The target is a ParE-like toxin domain-containing protein from Verrucomicrobiota, possibly a single domain of it.

Target sequence: MTIPSSGTQEFWQLYRALPLPVRMLARKNYALWSANAFHPSLHFKSIGKPNWSVRVGDHYRAVGKFTGDSFLWQWIGTHEDYNKRF

Starting nanobody (VHH), numbered sequentially: QVQLVESGGGLVQAGGSLRLSCAASGRTSGILFMGWFRQAPGKEREFVAVVSWSDGSTDYAHSVKGRFTISRDNAKNTVYLQMNSLKPEDTAVYYCAVIAYDEFGFAEEYWGQGTQVTVSS

Modelled complex:
Amino acid sequence: MTIPSSGTQEFWQLYRALPLPVRMLARKNYALWSANAFHPSLHFKSIGKPNWSVRVGDHYRAVGKFTGDSFLWQWIGTHEDYNKRF
Amino acid sequence: QVQLVESGGGLVQAGGSLRLSCAASGRTSGILFMGWFRQAPGKEREFVAVVSWSDGSTDYAHSVKGRFTISRDNAKNTVYLQMNSLKPEDTAVYYCAVIAYDEFGFAEEYWGQGTQVTVSS
Repeated sequence: MTIPSSGTQEFWQLYRALPLPVRMLARKNYALWSANAFHPSLHFKSIGKPNWSVRVGDHYRAVGKFTGDSFLWQWIGTHEDYNKRF
Repeated sequence: QVQLVESGGGLVQAGGSLRLSCAASGRTSGILFMGWFRQAPGKEREFVAVVSWSDGSTDYAHSVKGRFTISRDNAKNTVYLQMNSLKPEDTAVYYCAVIAYDEFGFAEEYWGQGTQVTVSS
């Protein structure tokens, strides 16, 4: 089961600003999410309307929302910044 | 907004089978996914199986592939989990979950109260 997804301009700007090791981890986690969004290491869950989050390692998070039958990635950053914003 | 009622749990010997059911009621027009999670004592809740409401595609946790089968009845807003070749490691509270759009157009997750499955050796 694959959920179609895309990213906002802001998401990609934040992604490109990440350290290389984190960008590689984010792509690995996206591959897992694409294969199975409910893979246990991702902790894909609702965090309050309209936001859904996944873990990117221990120290990073990505956030998005459902749009129709698709998913739109809107934000990626440190767990610390996640706690402040979400 | 969505109420979930699980049934079919119980005690079964290793190698046995059980079939869980979960019926959704209330605001069911926006269902995206229905599925099952489980939680054993002292462990985090873990994904078991999910089915897409639109196209019927499924996914399973690696630990249950080949033994468990999720199925749906869209007319009854019900999912089933056929659990075969049960092992003591499958002992857990099984929770039905649904992801559905609410009346404001936001996707939310809804959870049942859980049903106990105990697999004895």

All structures and binding effects described here are predicted by computation, not measured in the laboratory.

The first candidate carries D59I in the binder's CDR2, where Asp59 lies against target Met1 and Asn36 and hydrogen-bonds to the Met1 backbone. Predicted affinity increases sharply, and this candidate becomes the incumbent, the design on which further mutations are made. Ile59 keeps both neighbours but gives up the hydrogen bond. Binder Ser52 gains contact with Met1 and binder Tyr101 with target Phe66, while binder Val50 loses Met1. A nonpolar side chain probably suits the methionine better than a carboxylate, which is costly to strip of water.

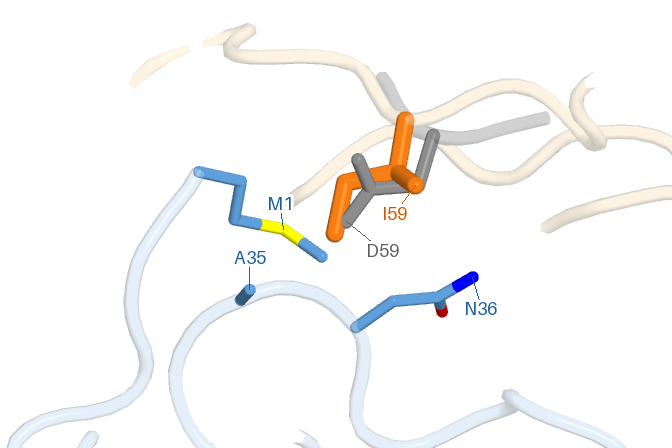
D59I beside target Met1, Ala35 and Asn36, with the old side chain gray, the new one orange and target residues blue. The close-ups each come from a single predicted structure, whose polar contacts are dashed; the discussion ignores those that don't recur across predictions.

S52K/T58W changes two CDR2 residues: Ser52, which rests on target Met1, and Thr58, which only grazes it. The pair increases predicted affinity and is carried forward. Lys52 stays on Met1 and adds a hydrogen bond to the target Thr2 backbone, whereas Trp58 remains peripheral. Binder Val50 regains Met1, and binder Phe33 reaches target Phe38. The new bond is a plausible contributor, but this candidate cannot separate the two mutations.

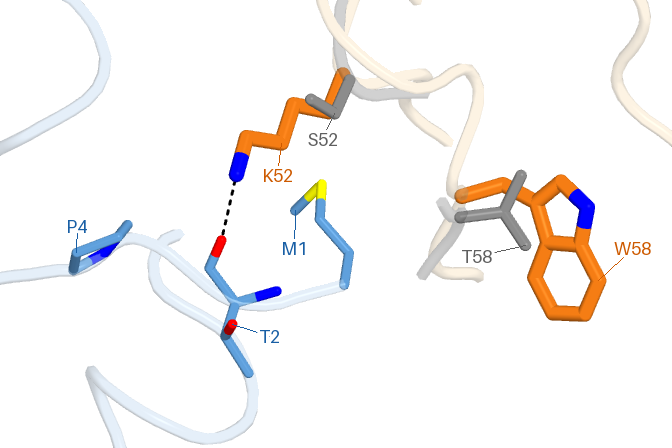
S52K/T58W with target Met1, Thr2 and Pro4.

In CDR1, L32Y replaces a leucine that sits against target Phe66. Predicted affinity decreases steeply. The model finds no reliable binding arrangement, so contacts cannot explain the result; the larger, hydroxyl-bearing ring may simply not fit.

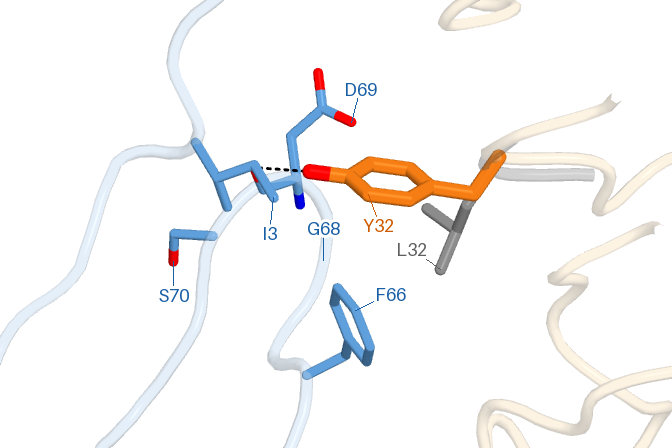
L32Y with target Ile3, Phe66, Gly68, Asp69 and Ser70.

S57G removes the side chain of a CDR2 serine that touches target Met1. The result is a decrease in predicted affinity. Gly57 hardly reaches Met1, and binder Val50 loses it too. Glycine likely leaves the methionine less enclosed and may loosen the loop.

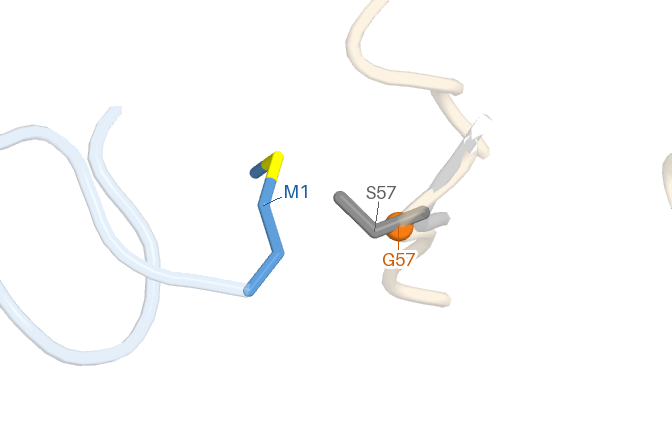
S57G beside target Met1.

The next candidate, I99Y, alters a CDR3 isoleucine in contact with target Phe38 and Trp52. Predicted affinity decreases by a wide margin. Tyr99 retains both partners, and binder Ala107 even adds packing against that tryptophan, so the contacts do not account for the loss. Crowding or a poorly solvated hydroxyl are possible causes.

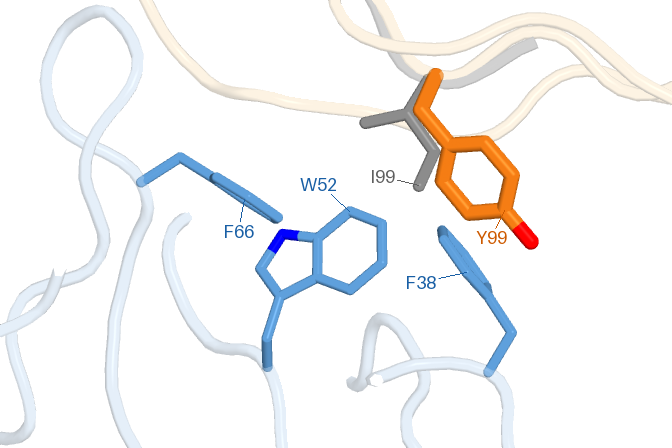
I99Y with target Phe38, Trp52 and Phe66.

Binder Phe33, in CDR1, spans target Met1, Ile3, Phe38 and Phe66. With F33I, predicted affinity is essentially unchanged, and the incumbent stands. Ile33 keeps only Phe38, but binder Phe37 now meets that residue too and binder Ile99 reaches Phe66. Neighbouring hydrophobic residues appear to compensate for the smaller side chain.

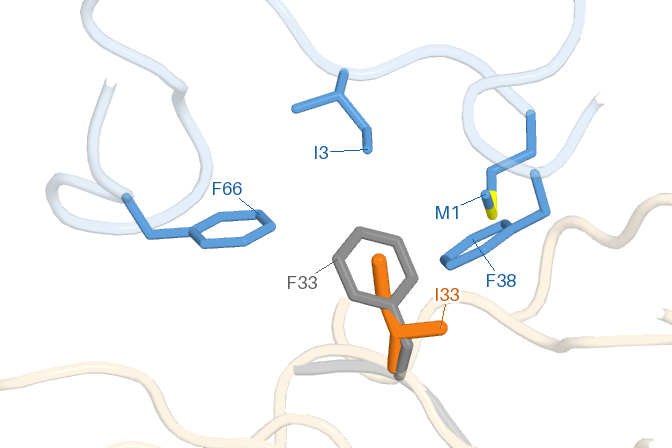
F33I with target Met1, Ile3, Phe38 and Phe66.

F106L changes a CDR3 phenylalanine lying on target Lys49 and Pro50. This mutation decreases predicted affinity. Leu106 holds Lys49 but no longer touches Pro50. A flat aromatic ring probably covers the proline ring and the lysine's hydrocarbon chain better than leucine does.

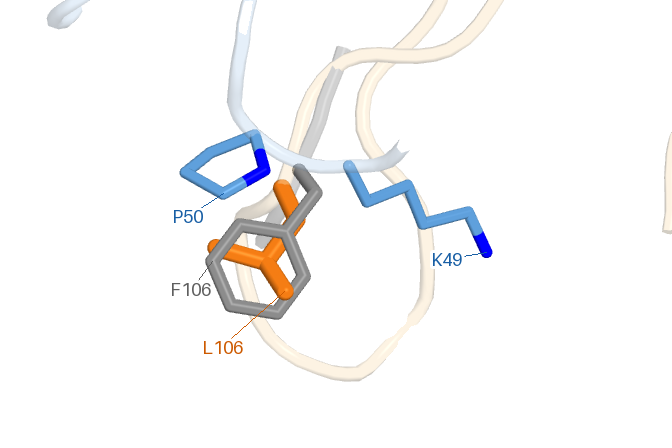
F106L with target Lys49 and Pro50.

I59F exchanges the CDR2 isoleucine that contacts target Met1 and Asn36. A large decrease in predicted affinity follows. Phe59 keeps those partners and extends to target Ala35 and Phe38, while binder Val50 loses Met1. The ring may be too bulky for the site; touching more of the target does not ensure a better fit.

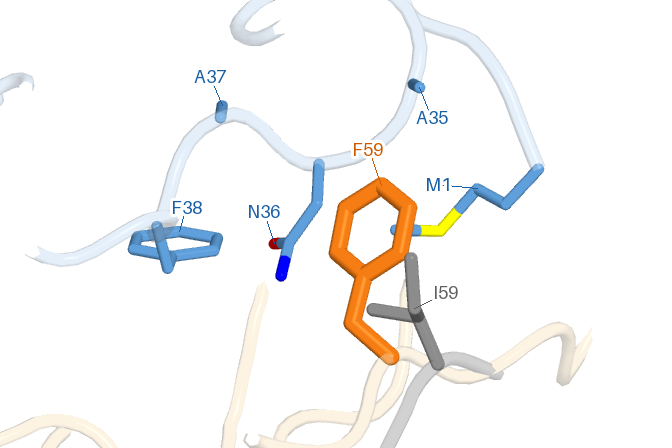
I59F with target Met1, Ala35, Asn36, Ala37 and Phe38.

L32F/I59V combines mutations at CDR1 Leu32, against target Phe66, and CDR2 Ile59, against target Met1 and Asn36. Predicted affinity decreases. Both new residues keep their partners, but binder Val50 loses Met1, and hydrogen bonds from binder Tyr101 to the target Thr67 backbone and from the binder Ala107 backbone to target Trp52 disappear. The interface seems to shift subtly, though neither mutation can be singled out.

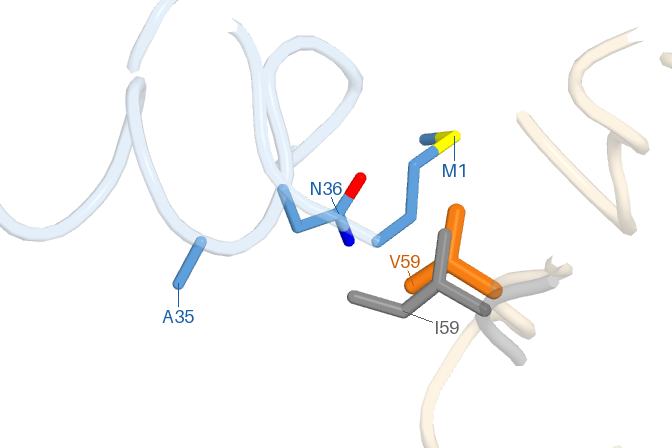
The I59V mutation with target Met1, Ala35 and Asn36.

K52L replaces the CDR2 lysine that lies along target Met1 and hydrogen-bonds to the Thr2 backbone. Here predicted affinity decreases strongly. Leu52 still touches Met1 but cannot form the bond. Binder Val50 loses Met1, while binder Phe37 gains target Phe38. Hydrophobic contact alone appears insufficient at this position.

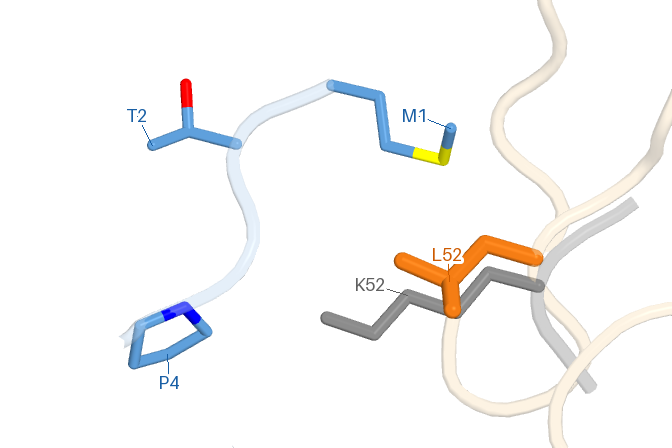
K52L with target Met1, Thr2 and Pro4.

K52F puts an aromatic ring in place of the same lysine, the partner of target Met1 and Thr2. The decrease in predicted affinity is large, and no dependable complex emerges. Phenylalanine lacks both a hydrogen-bond donor and lysine's flexibility, either of which could matter.

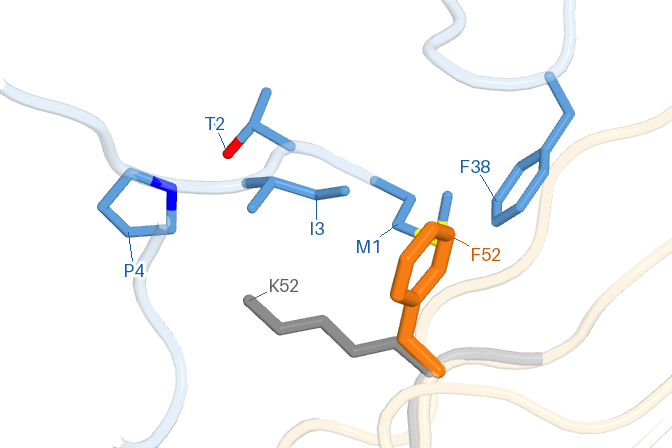
K52F overlaid on the incumbent's pose, with target Met1, Thr2, Ile3, Pro4 and Phe38.

F106Q/A107G alters adjacent CDR3 residues. Phe106 covers target Lys49 and Pro50, while Ala107 touches target Phe66 and hydrogen-bonds through its backbone to target Trp52. Together the mutations greatly decrease predicted affinity. Gln106 keeps only Pro50, and Gly107 merely brushes the tryptophan. Binder Tyr101 loses target Phe66 and its bond to Thr67, and binder Glu109 loses its bond to target Ser46. Gains elsewhere, including a salt bridge from binder Glu108 to Lys49, do not compensate. Reduced nonpolar surface and a more flexible loop could both contribute.

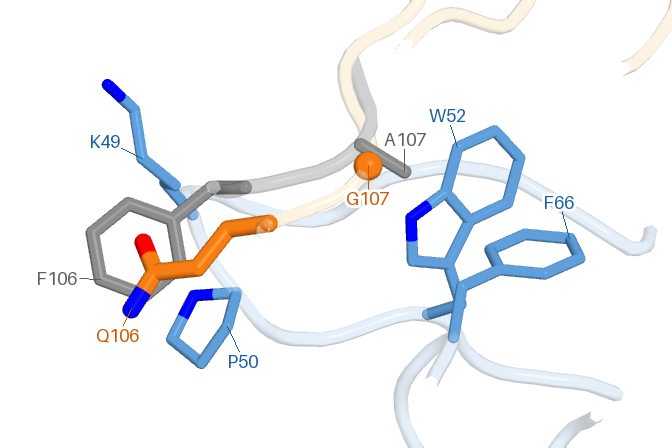
F106Q/A107G with target Lys49, Pro50, Trp52 and Phe66.

K52Q/I99L changes CDR2 Lys52, which engages target Met1 and Thr2, along with CDR3 Ile99, which contacts target Phe38 and Trp52. Predicted affinity decreases drastically. The binder cannot be placed with confidence, leaving the cause unresolved. Loss of the lysine would fit the earlier results, but the altered branching at position 99 may also matter.

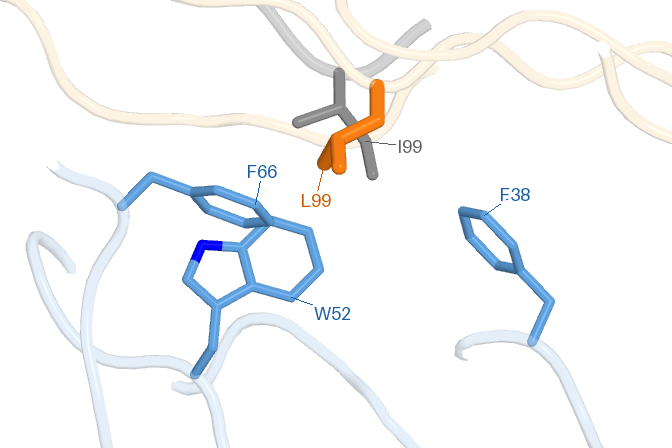
The I99L mutation with target Phe38, Trp52 and Phe66.

F33H substitutes histidine for the CDR1 ring set among target Met1, Ile3, Phe38 and Phe66. Predicted affinity decreases substantially, and the modelled binding mode is uncertain. Since isoleucine is tolerated here, the likely problem is histidine's polarity in nonpolar surroundings.

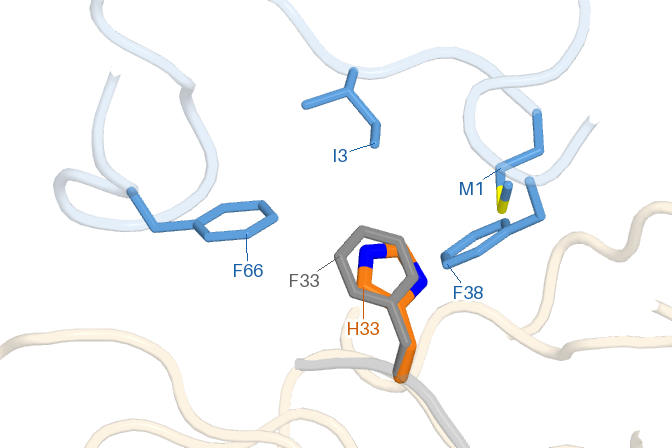
F33H overlaid on the incumbent's pose, with target Met1, Ile3, Phe38 and Phe66.

K52T shortens the CDR2 side chain that runs along target Met1 to the Thr2 backbone. The candidate shows a large decrease in predicted affinity. Thr52 makes no consistent contact with the target. Although threonine can donate a hydrogen bond, it is probably too short to replace lysine's.

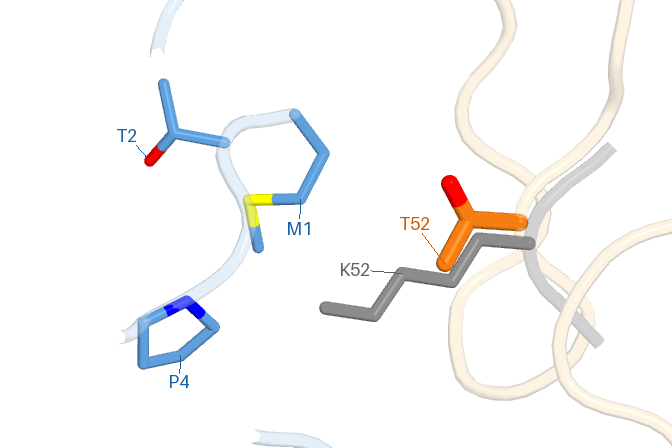
K52T with target Met1, Thr2 and Pro4.

In CDR3, E109F replaces a glutamate that lies against target Ser46 and Trp52 and hydrogen-bonds to the Ser46 backbone. Predicted affinity increases, making this candidate the incumbent. Phe109 leaves Ser46, keeps the tryptophan and gains target Phe38. Joining this aromatic cluster is apparently worth more than the lost hydrogen bond, much as nonpolar packing seems to outweigh one at binder position 59.

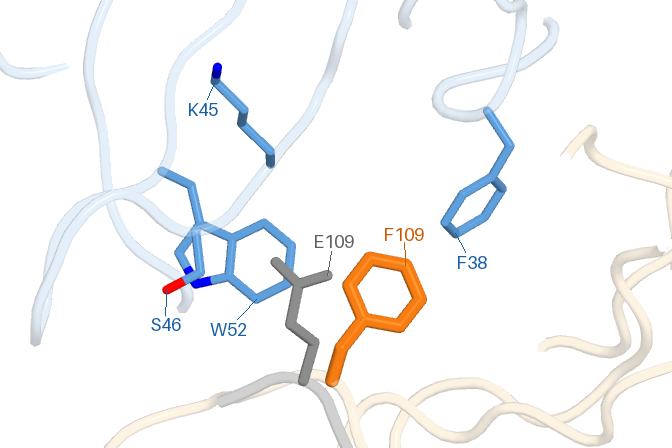
E109F with target Phe38, Lys45, Ser46 and Trp52.

F106W enlarges the CDR3 ring resting on target Lys49 and Pro50. Predicted affinity holds roughly level, and the incumbent is retained. Trp106 touches the same residues, suggesting that either aromatic ring covers this patch and that extra size adds little.

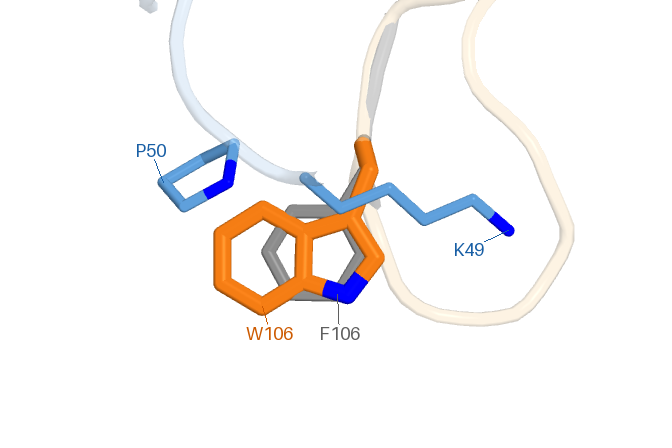
F106W with target Lys49 and Pro50.

F33L places leucine at the CDR1 position that contacts target Met1, Ile3, Phe38 and Phe66. There is no appreciable change in predicted affinity, so Phe33 stays. Leu33 keeps Met1 and Phe38, while binder Phe37 gains Phe38 and binder Ile99 gains Phe66, just as with F33I. The position seems to need hydrophobicity more than aromaticity.

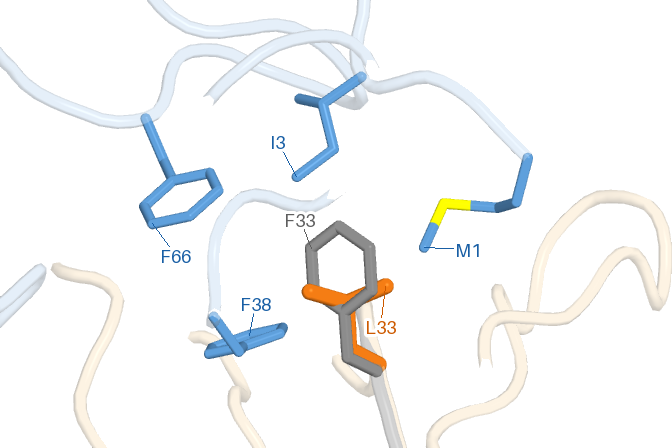
F33L with target Met1, Ile3, Phe38 and Phe66.

V50A/F106L trims CDR2 Val50, which touches target Met1 and Phe38, and CDR3 Phe106, which touches target Lys49 and Pro50. Predicted affinity decreases relative to the incumbent. Ala50 keeps Phe38 but loses Met1, and Leu106 this time retains both partners. Because F106L alone was unfavorable in an earlier background, the effect of V50A remains unclear.

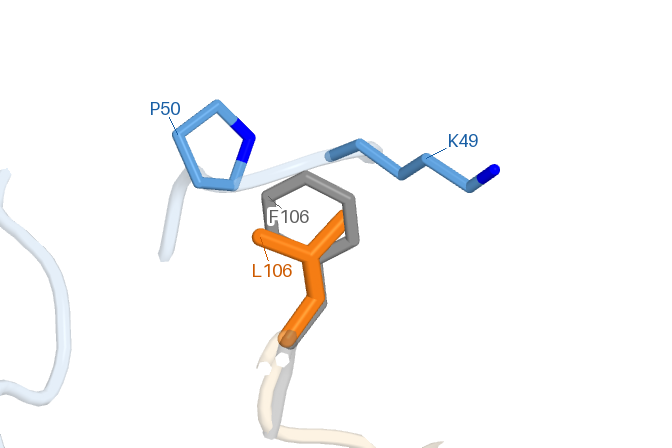
The F106L mutation with target Lys49 and Pro50.

The best design overall is the incumbent, S52K/T58W/D59I/E109F, with a confidently modelled interface and a large increase in predicted affinity over the starting nanobody.

Final sequence: QVQLVESGGGLVQAGGSLRLSCAASGRTSGILFMGWFRQAPGKEREFVAVVKWSDGSWIYAHSVKGRFTISRDNAKNTVYLQMNSLKPEDTAVYYCAVIAYDEFGFAEFYWGQGTQVTVSS

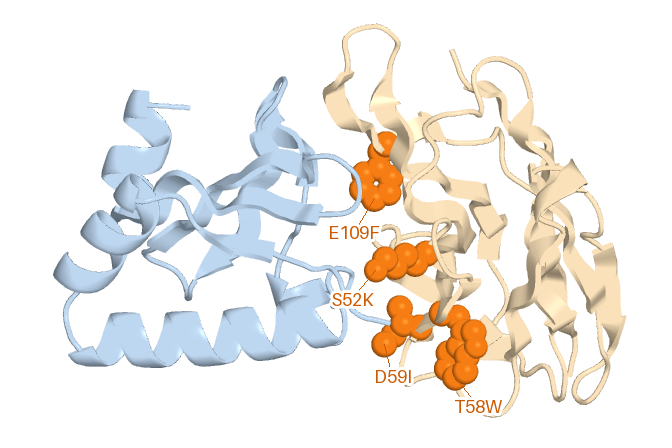
The final complex, with the target pale blue, the binder pale orange and side chains that differ from the start as orange spheres.

For this target, the predictions favor a binder that encloses the N-terminal Met1 and covers the aromatic surface of Phe38, Trp52 and Phe66 with well-fitted nonpolar side chains. Around Met1, binder position 59 does best with isoleucine, ahead of charged aspartate or bulky phenylalanine, and position 57 prefers serine to glycine. Position 52 favors lysine, probably because it can both lie along Met1 and reach the Thr2 backbone. Binder Val50 and framework Phe47 add packing against target Phe38, while Trp58 has no demonstrated role of its own.

Across the aromatic surface, the predictions favor leucine at binder position 32, isoleucine at 99 and phenylalanine at 109, with phenylalanine, leucine or isoleucine all acceptable at 33. Position 106 is best served by an aromatic ring over target Lys49 and Pro50. The modelled interface also includes hydrogen bonds from binder Tyr101 to the target Thr67 and Gly68 backbone, from the binder Ala107 backbone to target Trp52 and from binder Glu108 to target Ser46, plus a salt bridge from binder Asp102 to Lys49, though none is tested in isolation. The main changes to avoid, by these predictions, are tyrosine at binder position 32 or 99, a polar ring at 33, an oversized residue at 59, and loss of the lysine at 52 or the aromatic ring at 106.